The target was the bacterial ribosomal silencing factor RsfS.

Target sequence: MQGKALQDFVIDKIDDLKGQDIVTLDVKGKSSITDCMIICTGTSTRHVVSIANHVVQESRAAGLIPFGVEGENVADWVVVDLGDVIVHVMQEESRQLYELEKLWG

Starting nanobody, numbered sequentially like the target: QVQLVESGGGLVQAGGSLRLSCAASGFTFSEYVVHWYRQAPGKEREWVAAIAPSSGTTHYADSVKGRFTISRDNAKNTVYLQMNSLKPEDTAVYYCNVHRPSPDGRIENYWGQGTQVTVSA

A model of the two together, with the target as the first chain:
């Protein structure tokens, strides 16, 4: 599973747990390793971790092993690397602080 | 080569003020969140403050809110921490940290070597 199908899969899994303000950024031409960033907001530390874990677990069940997961211990921002798609699950404060949409949009 | 150099530390009496600077080189400073951290001897490193790349959003630990102000000058590749109403418990080595997630899932994360702040009673 890759490309648009992977993007749609990730969005669906974020929606399953009510992830907010989902944004997809096409980063082909800006990154040599991934095609797409998906950014969403969790309303609490626990919600951020829950969304990220759901994406990880459902990806594994679909036969796609994440290349990495970062930030779980901090829990205000978790990054899930699925290769063609990088998922950023963030609390609103962190999302505004890091300005990923401005930097990569 | 990425470099972060903190300065402005020193010895100050309680109630006094200091302004720390962190000068950056070797990367596109205006794209990075800057954090200040501090570490007292024998204690874990503690987050103090952060500032967004385009100077819009600042965040502070509760222990310093209202007393410390983080700011940045992207033209000079420098971030500042204005520390007012200093207390002995603010005694620590203060570190700047620059931080940017990349689209490929890497977190670009660089630390300075620190500057000592000592607040006497």
């Amino acid at each position: 599973m890759q490309g648009k199908a992977l993007q749609d899969f990730v969005i669906d899994k974020i929606d399953d747990l009510k992830g907010q303000d989902i944004v997809t950024l096409d980063v082909k031409g800006k990154s040599s390793i991934t095609d797409c960033m998906i950014i969403c907001t969790g309303t609490s530390t626990r919600h951020v971790v829950s969304i990220a874990n759901h994406v990880v677990q459902e990806s594994r069940a679909a036969g796609l092993i994440p290349f990495g997961v970062e930030g779980e211990n901090v829990a205000d921002w978790v990054v899930v690397d699925l290769g063609d798609v990088i998922v950023h699950v963030m609390q609103e404060e962190s999302r505004q602080l890091y300005e990923l949409e401005k930097l990569w949009g | 080569q990425v470099q972060l150099v903190e300065s402005g530390g020193g010895l100050v009496q309680a109630g006094g003020s200091l302004r720390l600077s962190c000068a950056a080189s070797g990367f596109t400073f205006s794209e990075y969140v800057v954090h200040w951290y501090r570490q007292a001897p024998g204690k874990e490193r503690e987050w103090v403050a952060a500032i967004a790349p385009s100077s819009g959003t600042t965040h502070y630990a509760d222990s310093v809110k209202g007393r410390f102000t983080i700011s940045r000058d992207n033209a000079k590749n420098t971030v500042y921490l204005q520390m007012n109403s200093l207390k002995p418990e603010d005694t620590a080595v203060y570190y700047c940290n620059v931080h940017r997630p990349s689209p490929d899932g890497r977190i670009e994360n660089y630390w300075g070597q620190g500057t000592q702040v000592t607040v006497s009673a």

All structures and binding effects here were computed, not measured, and remain predictions however plausible.

## Mutant 1

I51->F/S54->N/H59->N changed CDR2 of the starting binder, which had no reliable placement on the target. The mutations seemed to leave predicted affinity lower. The mutant could not be placed either, so no contacts explained the drop.

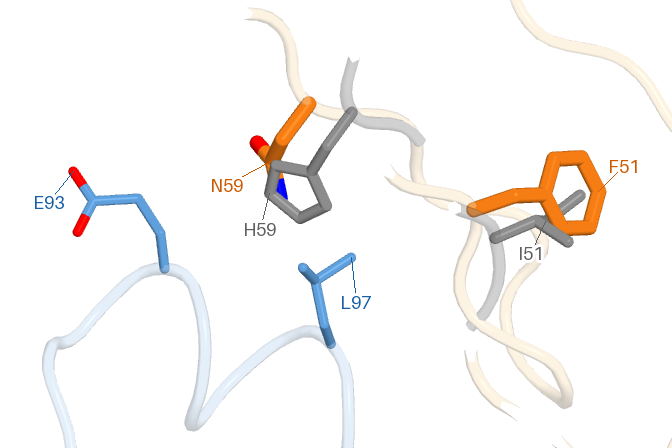
H59->N and I51->F near target E93 and L97, with old side chains gray, new ones orange and target residues blue. Throughout, dashed lines are the polar contacts of just the one model drawn; some don't hold up in repeat predictions, and the text doesn't count them.

## Mutant 2

A52->I/P53->I replaced neighbouring CDR2 residues whose contacts were unknown. Carrying these mutations, the binder was predicted to be weaker than the starting design. Its position remained uncertain, as did the cause.

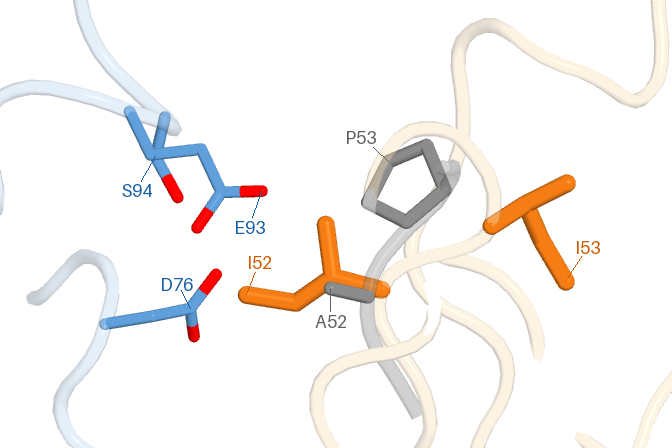
A52->I/P53->I near target D76, E93 and S94, with the old binder laid onto the new pose.

## Mutant 3

A52->S/T57->V added a hydroxyl at one CDR2 position and removed one at another, neither with known contacts. With both installed, the binder was predicted to be superior and became the best design so far.

A defined interface emerged. Binder S52 lay against target L97 and E99 and hydrogen-bonded to E99, while binder V57 met target Q96 and L97. A small donor suits a carboxylate and valine suits leucine, so either mutation may have helped.

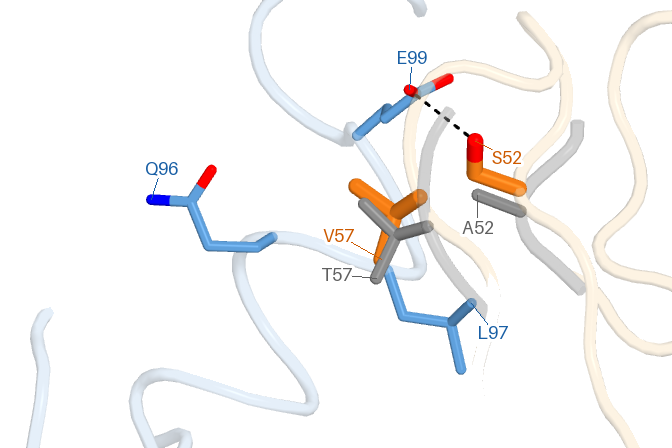
A52->S/T57->V with target Q96, L97 and E99.

## Mutant 4

P53->R/V57->L replaced the CDR2 proline resting on target E99 and the valine against target Q96 and L97. The variant was predicted to bind far less strongly. It no longer docked convincingly. Losing proline may have loosened the loop, or leucine may have fitted poorly.

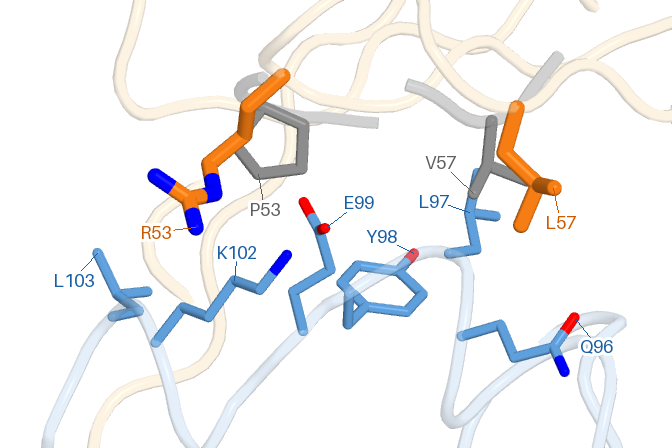
P53->R/V57->L with target Q96, L97, Y98, E99, K102 and L103.

## Mutant 5

I51->L/H59->W altered CDR2 where I51 grazed target L97 and H59 lay against target E93 and L97. Modelled affinity appeared to end up lower. No dependable binding geometry remained. Tryptophan may have been too bulky, though its effect was not isolated.

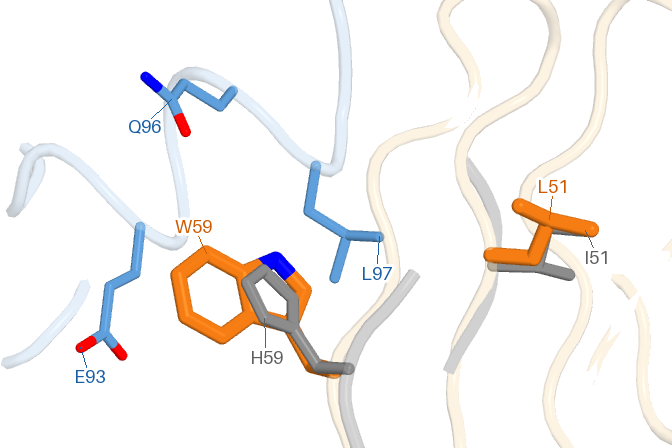
H59->W and I51->L with target E93, Q96 and L97.

## Mutant 6

H35->F/S54->I/D104->Y spanned all three CDRs. Binder H35 had hydrogen-bonded to target Y98 and binder S54 to target E99, while binder D104 touched target I33. With these mutations, the binder was predicted to be little different from the best design so far, which was retained.

Binder F35 traded its hydrogen bond for contact with target L97, and Y104 stayed on target I33. Binder I54 kept the backbone bond to target E99 and reached target K102 and L103. New hydrogen bonds from binder S55 to target E99 and K102 may have offset the lost ones.

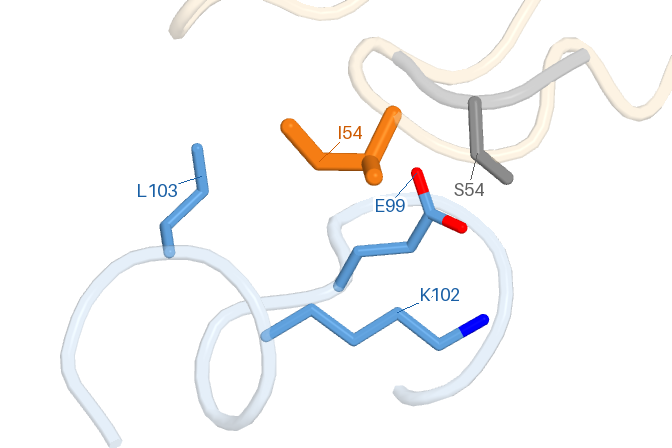
S54->I with target E99, K102 and L103.

## Mutant 7

V33->L/S52->D changed a CDR1 valine lying on target L97 and Y98 and the CDR2 serine bonded to target E99. With these in place, the binder was expected to prove far inferior. Its placement became unreliable. Aspartate probably put a negative charge beside target E99, and leucine may have added crowding.

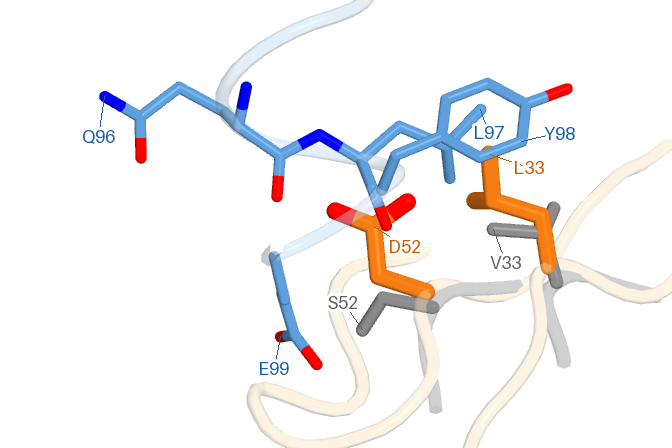
V33->L/S52->D laid onto the earlier design's pose, with target Q96, L97, Y98 and E99.

## Mutant 8

P101->L/D104->S altered CDR3, where the proline contacted target W77, Y98 and L100 and the aspartate target I33. The variant was computed to bind about as strongly and was not kept.

Binder L101 met target W77, V79 and H88, S104 remained on target I33, and binder E31 lost its contact with target L103. This looked like an even exchange of packing.

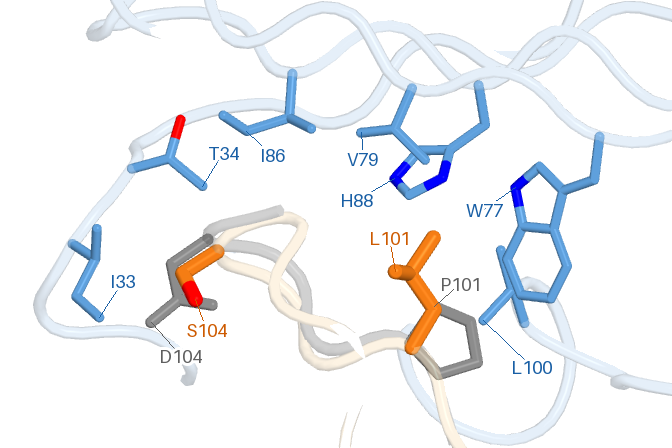
P101->L/D104->S with target residues including I33, W77, V79, H88 and L100.

## Mutant 9

E31->L/P53->I replaced a CDR1 glutamate touching target L103 and the CDR2 proline on target E99. The pair seemed to lower predicted affinity. New contacts could not be assigned. As in mutants 2 and 4, the loop may have needed the rigidity of proline.

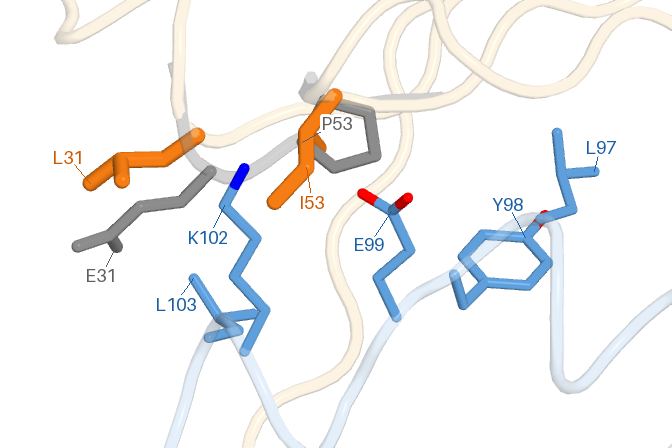
P53->I and E31->L with target L97, Y98, E99, K102 and L103.

## Mutant 10

I51->K/S54->N/S102->L changed CDR2 and CDR3. Binder I51 had brushed target L97, S54 had hydrogen-bonded to target E99, and S102 had skimmed target H88 and W104. Carrying all three, the binder was modelled as roughly equal to the best design so far and was set aside.

Binder K51 stayed peripheral, and N54 lost the bonds to target E99. Binder S55 took these over, L102 settled on target W104, and the backbone of binder P101 bonded to that tryptophan, plausibly balancing the loss.

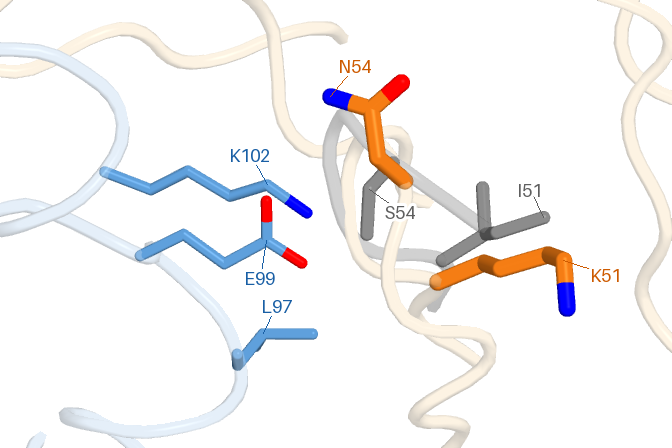
S54->N and I51->K with target L97, E99 and K102.

## Mutant 11

S52->A/P101->L removed the CDR2 hydroxyl bonded to target E99 and the CDR3 proline against target W77, Y98 and L100. With both mutations installed, the binder was predicted to be much inferior. It had no trustworthy docked position. Since P101->L had been tolerated in mutant 8, the missing hydroxyl was the likelier cause.

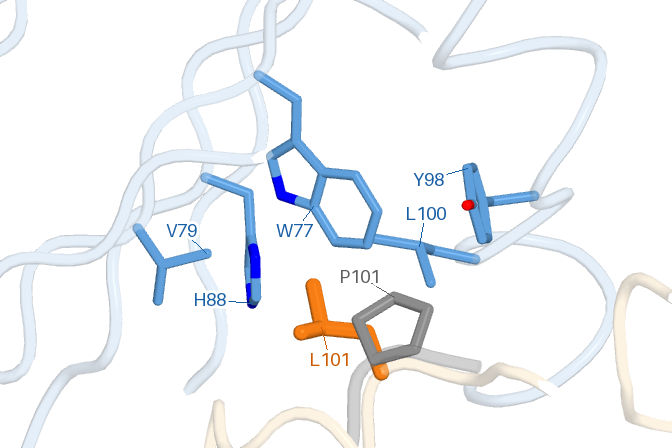
P101->L with target W77, V79, H88, Y98 and L100.

## Mutant 12

G56->D/P101->L replaced a CDR2 glycine just reaching target E99 and the proline on target W77, Y98 and L100. The variant was predicted to bind more strongly, and both mutations were carried forward.

Binder D56 formed a salt bridge with target K102, despite the like charge of target E99 nearby. Binder L101 again met target W77, V79 and H88, and binder E31 gained target W104. Comparison with mutant 8 suggested that the salt bridge helped, without isolating it.

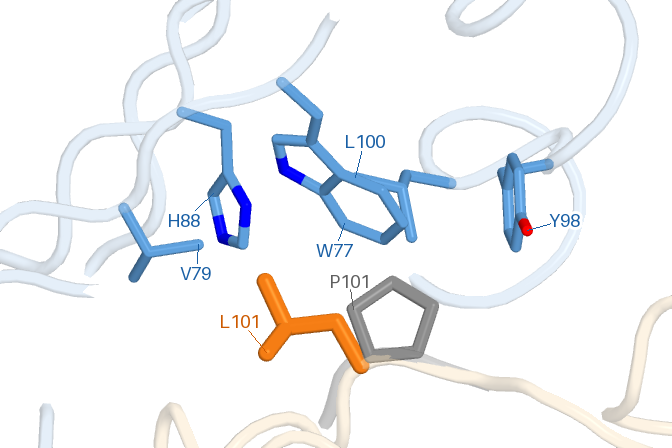
P101->L with target W77, V79, H88, Y98 and L100.

## Mutant 13

S52->R/P53->M/D56->W enlarged three CDR2 residues. The serine had bonded to target E99, the proline had touched target E99 and L103, and the aspartate had paired with target K102. Computed affinity appeared to fall sharply. No clear interface survived. Although arginine can pair with glutamate, it probably lacked room here, and the proline and salt bridge were removed too.

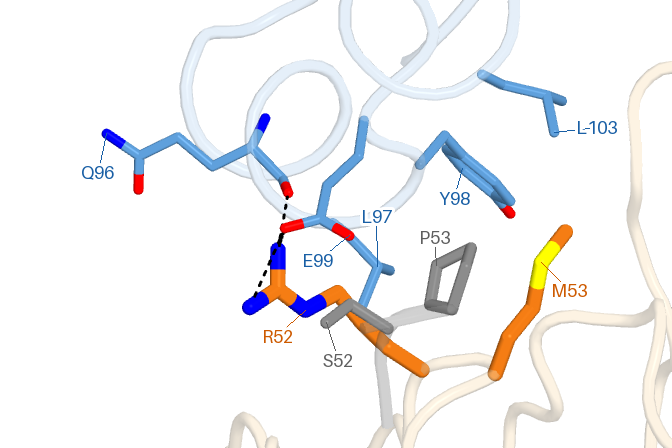
S52->R and P53->M with target Q96, L97, Y98, E99 and L103.

## Mutant 14

S52->R/L101->V/G105->S replaced the serine bonded to target E99, the CDR3 leucine on target W77, V79 and H88, and a glycine grazing target V79 and I86. Carrying these, the binder was expected to be far weaker than the best design so far. It could not be placed reliably. Every mutant that gave up binder S52 had fared this way, pointing to that position.

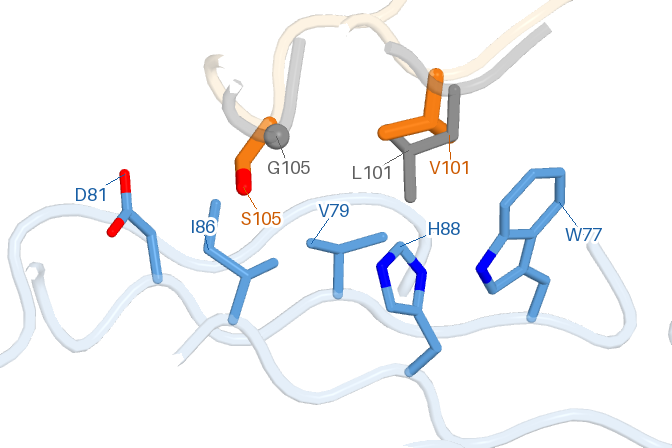
L101->V and G105->S laid onto the earlier design's pose, with target W77, V79, D81, I86 and H88.

## Mutant 15

R100->G/G105->F altered CDR3, where the arginine made only glancing contact with target W104 and the glycine with target V79 and I86. With the pair installed, the binder was predicted to be far superior and became the best design so far.

Binder F105 nestled among target V27, S31, T34, M37, I86 and W104, while G100 brushed target W77 and Y98. Binder I107 gained a backbone hydrogen bond to target E70 and contact with target V79, although binder V57, H59 and P103 lost some packing. The ring probably filled a largely hydrophobic pocket, and glycine may have let the loop adjust.

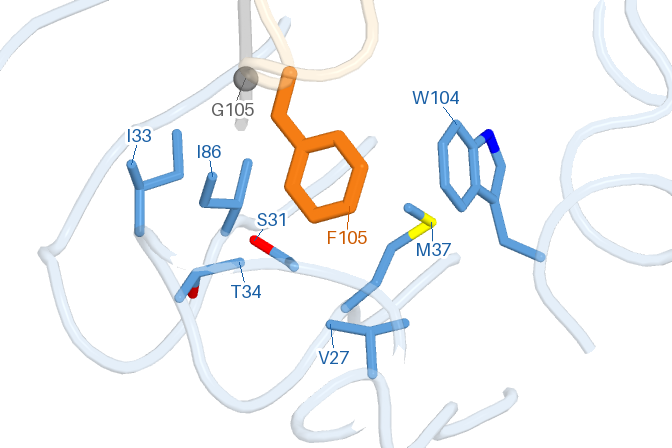
G105->F with target V27, S31, I33, T34, M37, I86 and W104.

## Mutant 16

S30->E/E31->L/R106->H changed two CDR1 residues beside target L103 and a CDR3 arginine salt-bridged to target D81. The variant was modelled as binding more strongly, and all three mutations were kept.

Binder H106 hydrogen-bonded to target E70 instead, and F105 exchanged target V27 for I33. Binder E30 remained marginal, while L31 rested on target L103. Leucine probably suited that nonpolar neighbour better than glutamate, but the contributions could not be separated.

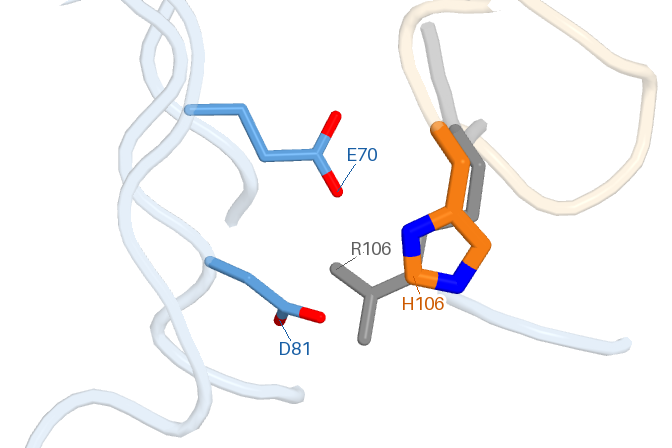
R106->H with target E70 and D81.

## Mutant 17

H35->Y/A50->Y replaced the CDR1 histidine bonded to target Y98 and the CDR2 alanine on target L97. The tyrosines seemed to leave predicted affinity about where it was, and were not adopted.

Both interactions persisted, and binder Y50 added a hydrogen bond to target E93. That bond may only have repaid the cost of displacing water.

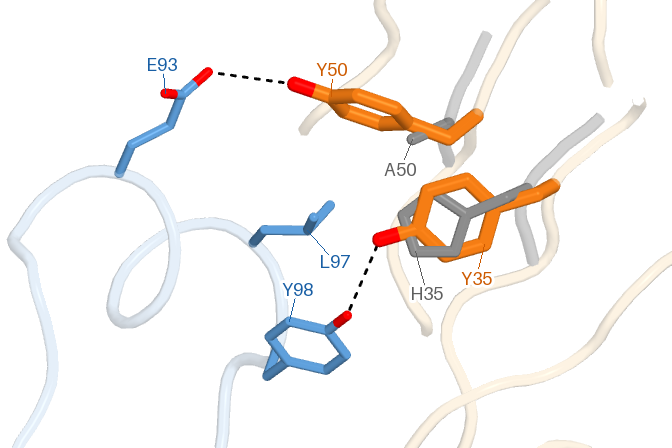
H35->Y/A50->Y with target E93, L97 and Y98.

## Mutant 18

S54->N/G100->A/H106->Y replaced the serine bonded to target E99 and K102, the glycine skimming target W77 and Y98, and the histidine bonded to target E70. With these mutations, the binder was predicted to be much weaker than the best design so far.

Binder N54 retained only a side-chain bond to target E99, A100 grazed target Y98, and Y106 lay on target I33. Despite gains elsewhere, binder I107 lost its backbone bond to target E70 and its packing against target E70 and W77. Since S54->N had been tolerated in mutant 10, a displaced CDR3 seemed the likelier cause.

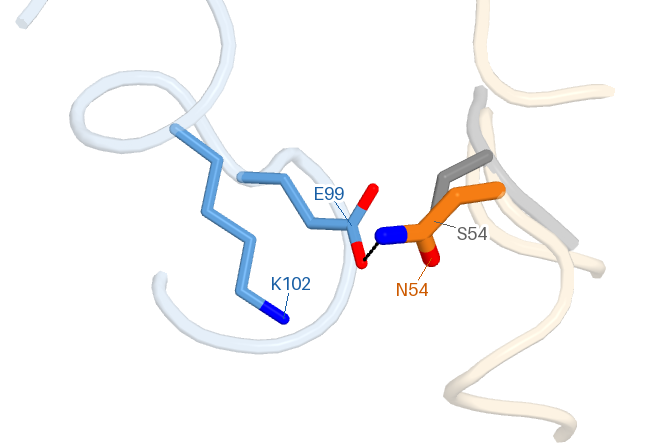
S54->N with target E99 and K102.

## Final design

The best design overall came from mutant 16: QVQLVESGGGLVQAGGSLRLSCAASGFTFELYVVHWYRQAPGKEREWVAAISPSSDVTHYADSVKGRFTISRDNAKNTVYLQMNSLKPEDTAVYYCNVHGLSPDFHIENYWGQGTQVTVSA

It carried S30->E/E31->L/A52->S/G56->D/T57->V/R100->G/P101->L/G105->F/R106->H and was predicted to bind far better than the start, with a well-defined interface.

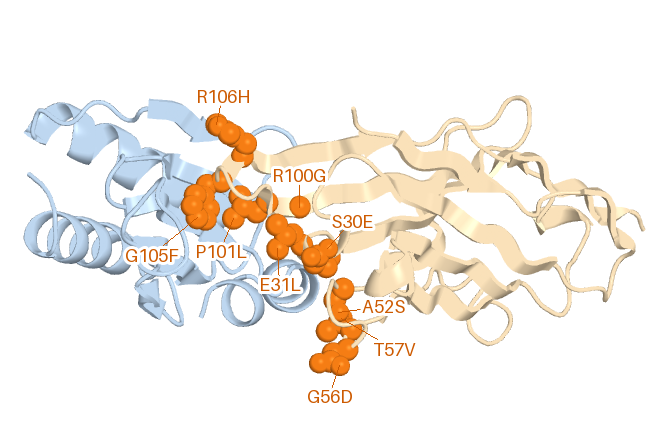
The final complex, with the target pale blue, the binder pale orange and side chains that differ from the start as orange spheres.

## What the predictions favored

In CDR2, the predictions favored small hydrogen-bond donors, S52 and S54, facing target E99, with P53 between them and an acidic D56 near target K102. Compact nonpolar binder residues V33, A50 and V57 covered target L97, binder H35 and H99 hydrogen-bonded to target Y98, and binder L31 met target L103.

In CDR3, they favored a flexible G100 together with an aromatic F105 against target M37, I86 and W104. Aliphatic binder residues L101 and I107 lay on target W77, while binder H106 and the I107 backbone hydrogen-bonded to target E70.

They disfavored mutants that replaced binder S52 or P53, or pulled CDR3 away from target E70, and extra aromatic bulk at binder positions 35 and 50 brought no evident gain. Because mutations always came in groups, each single-position preference remained an inference.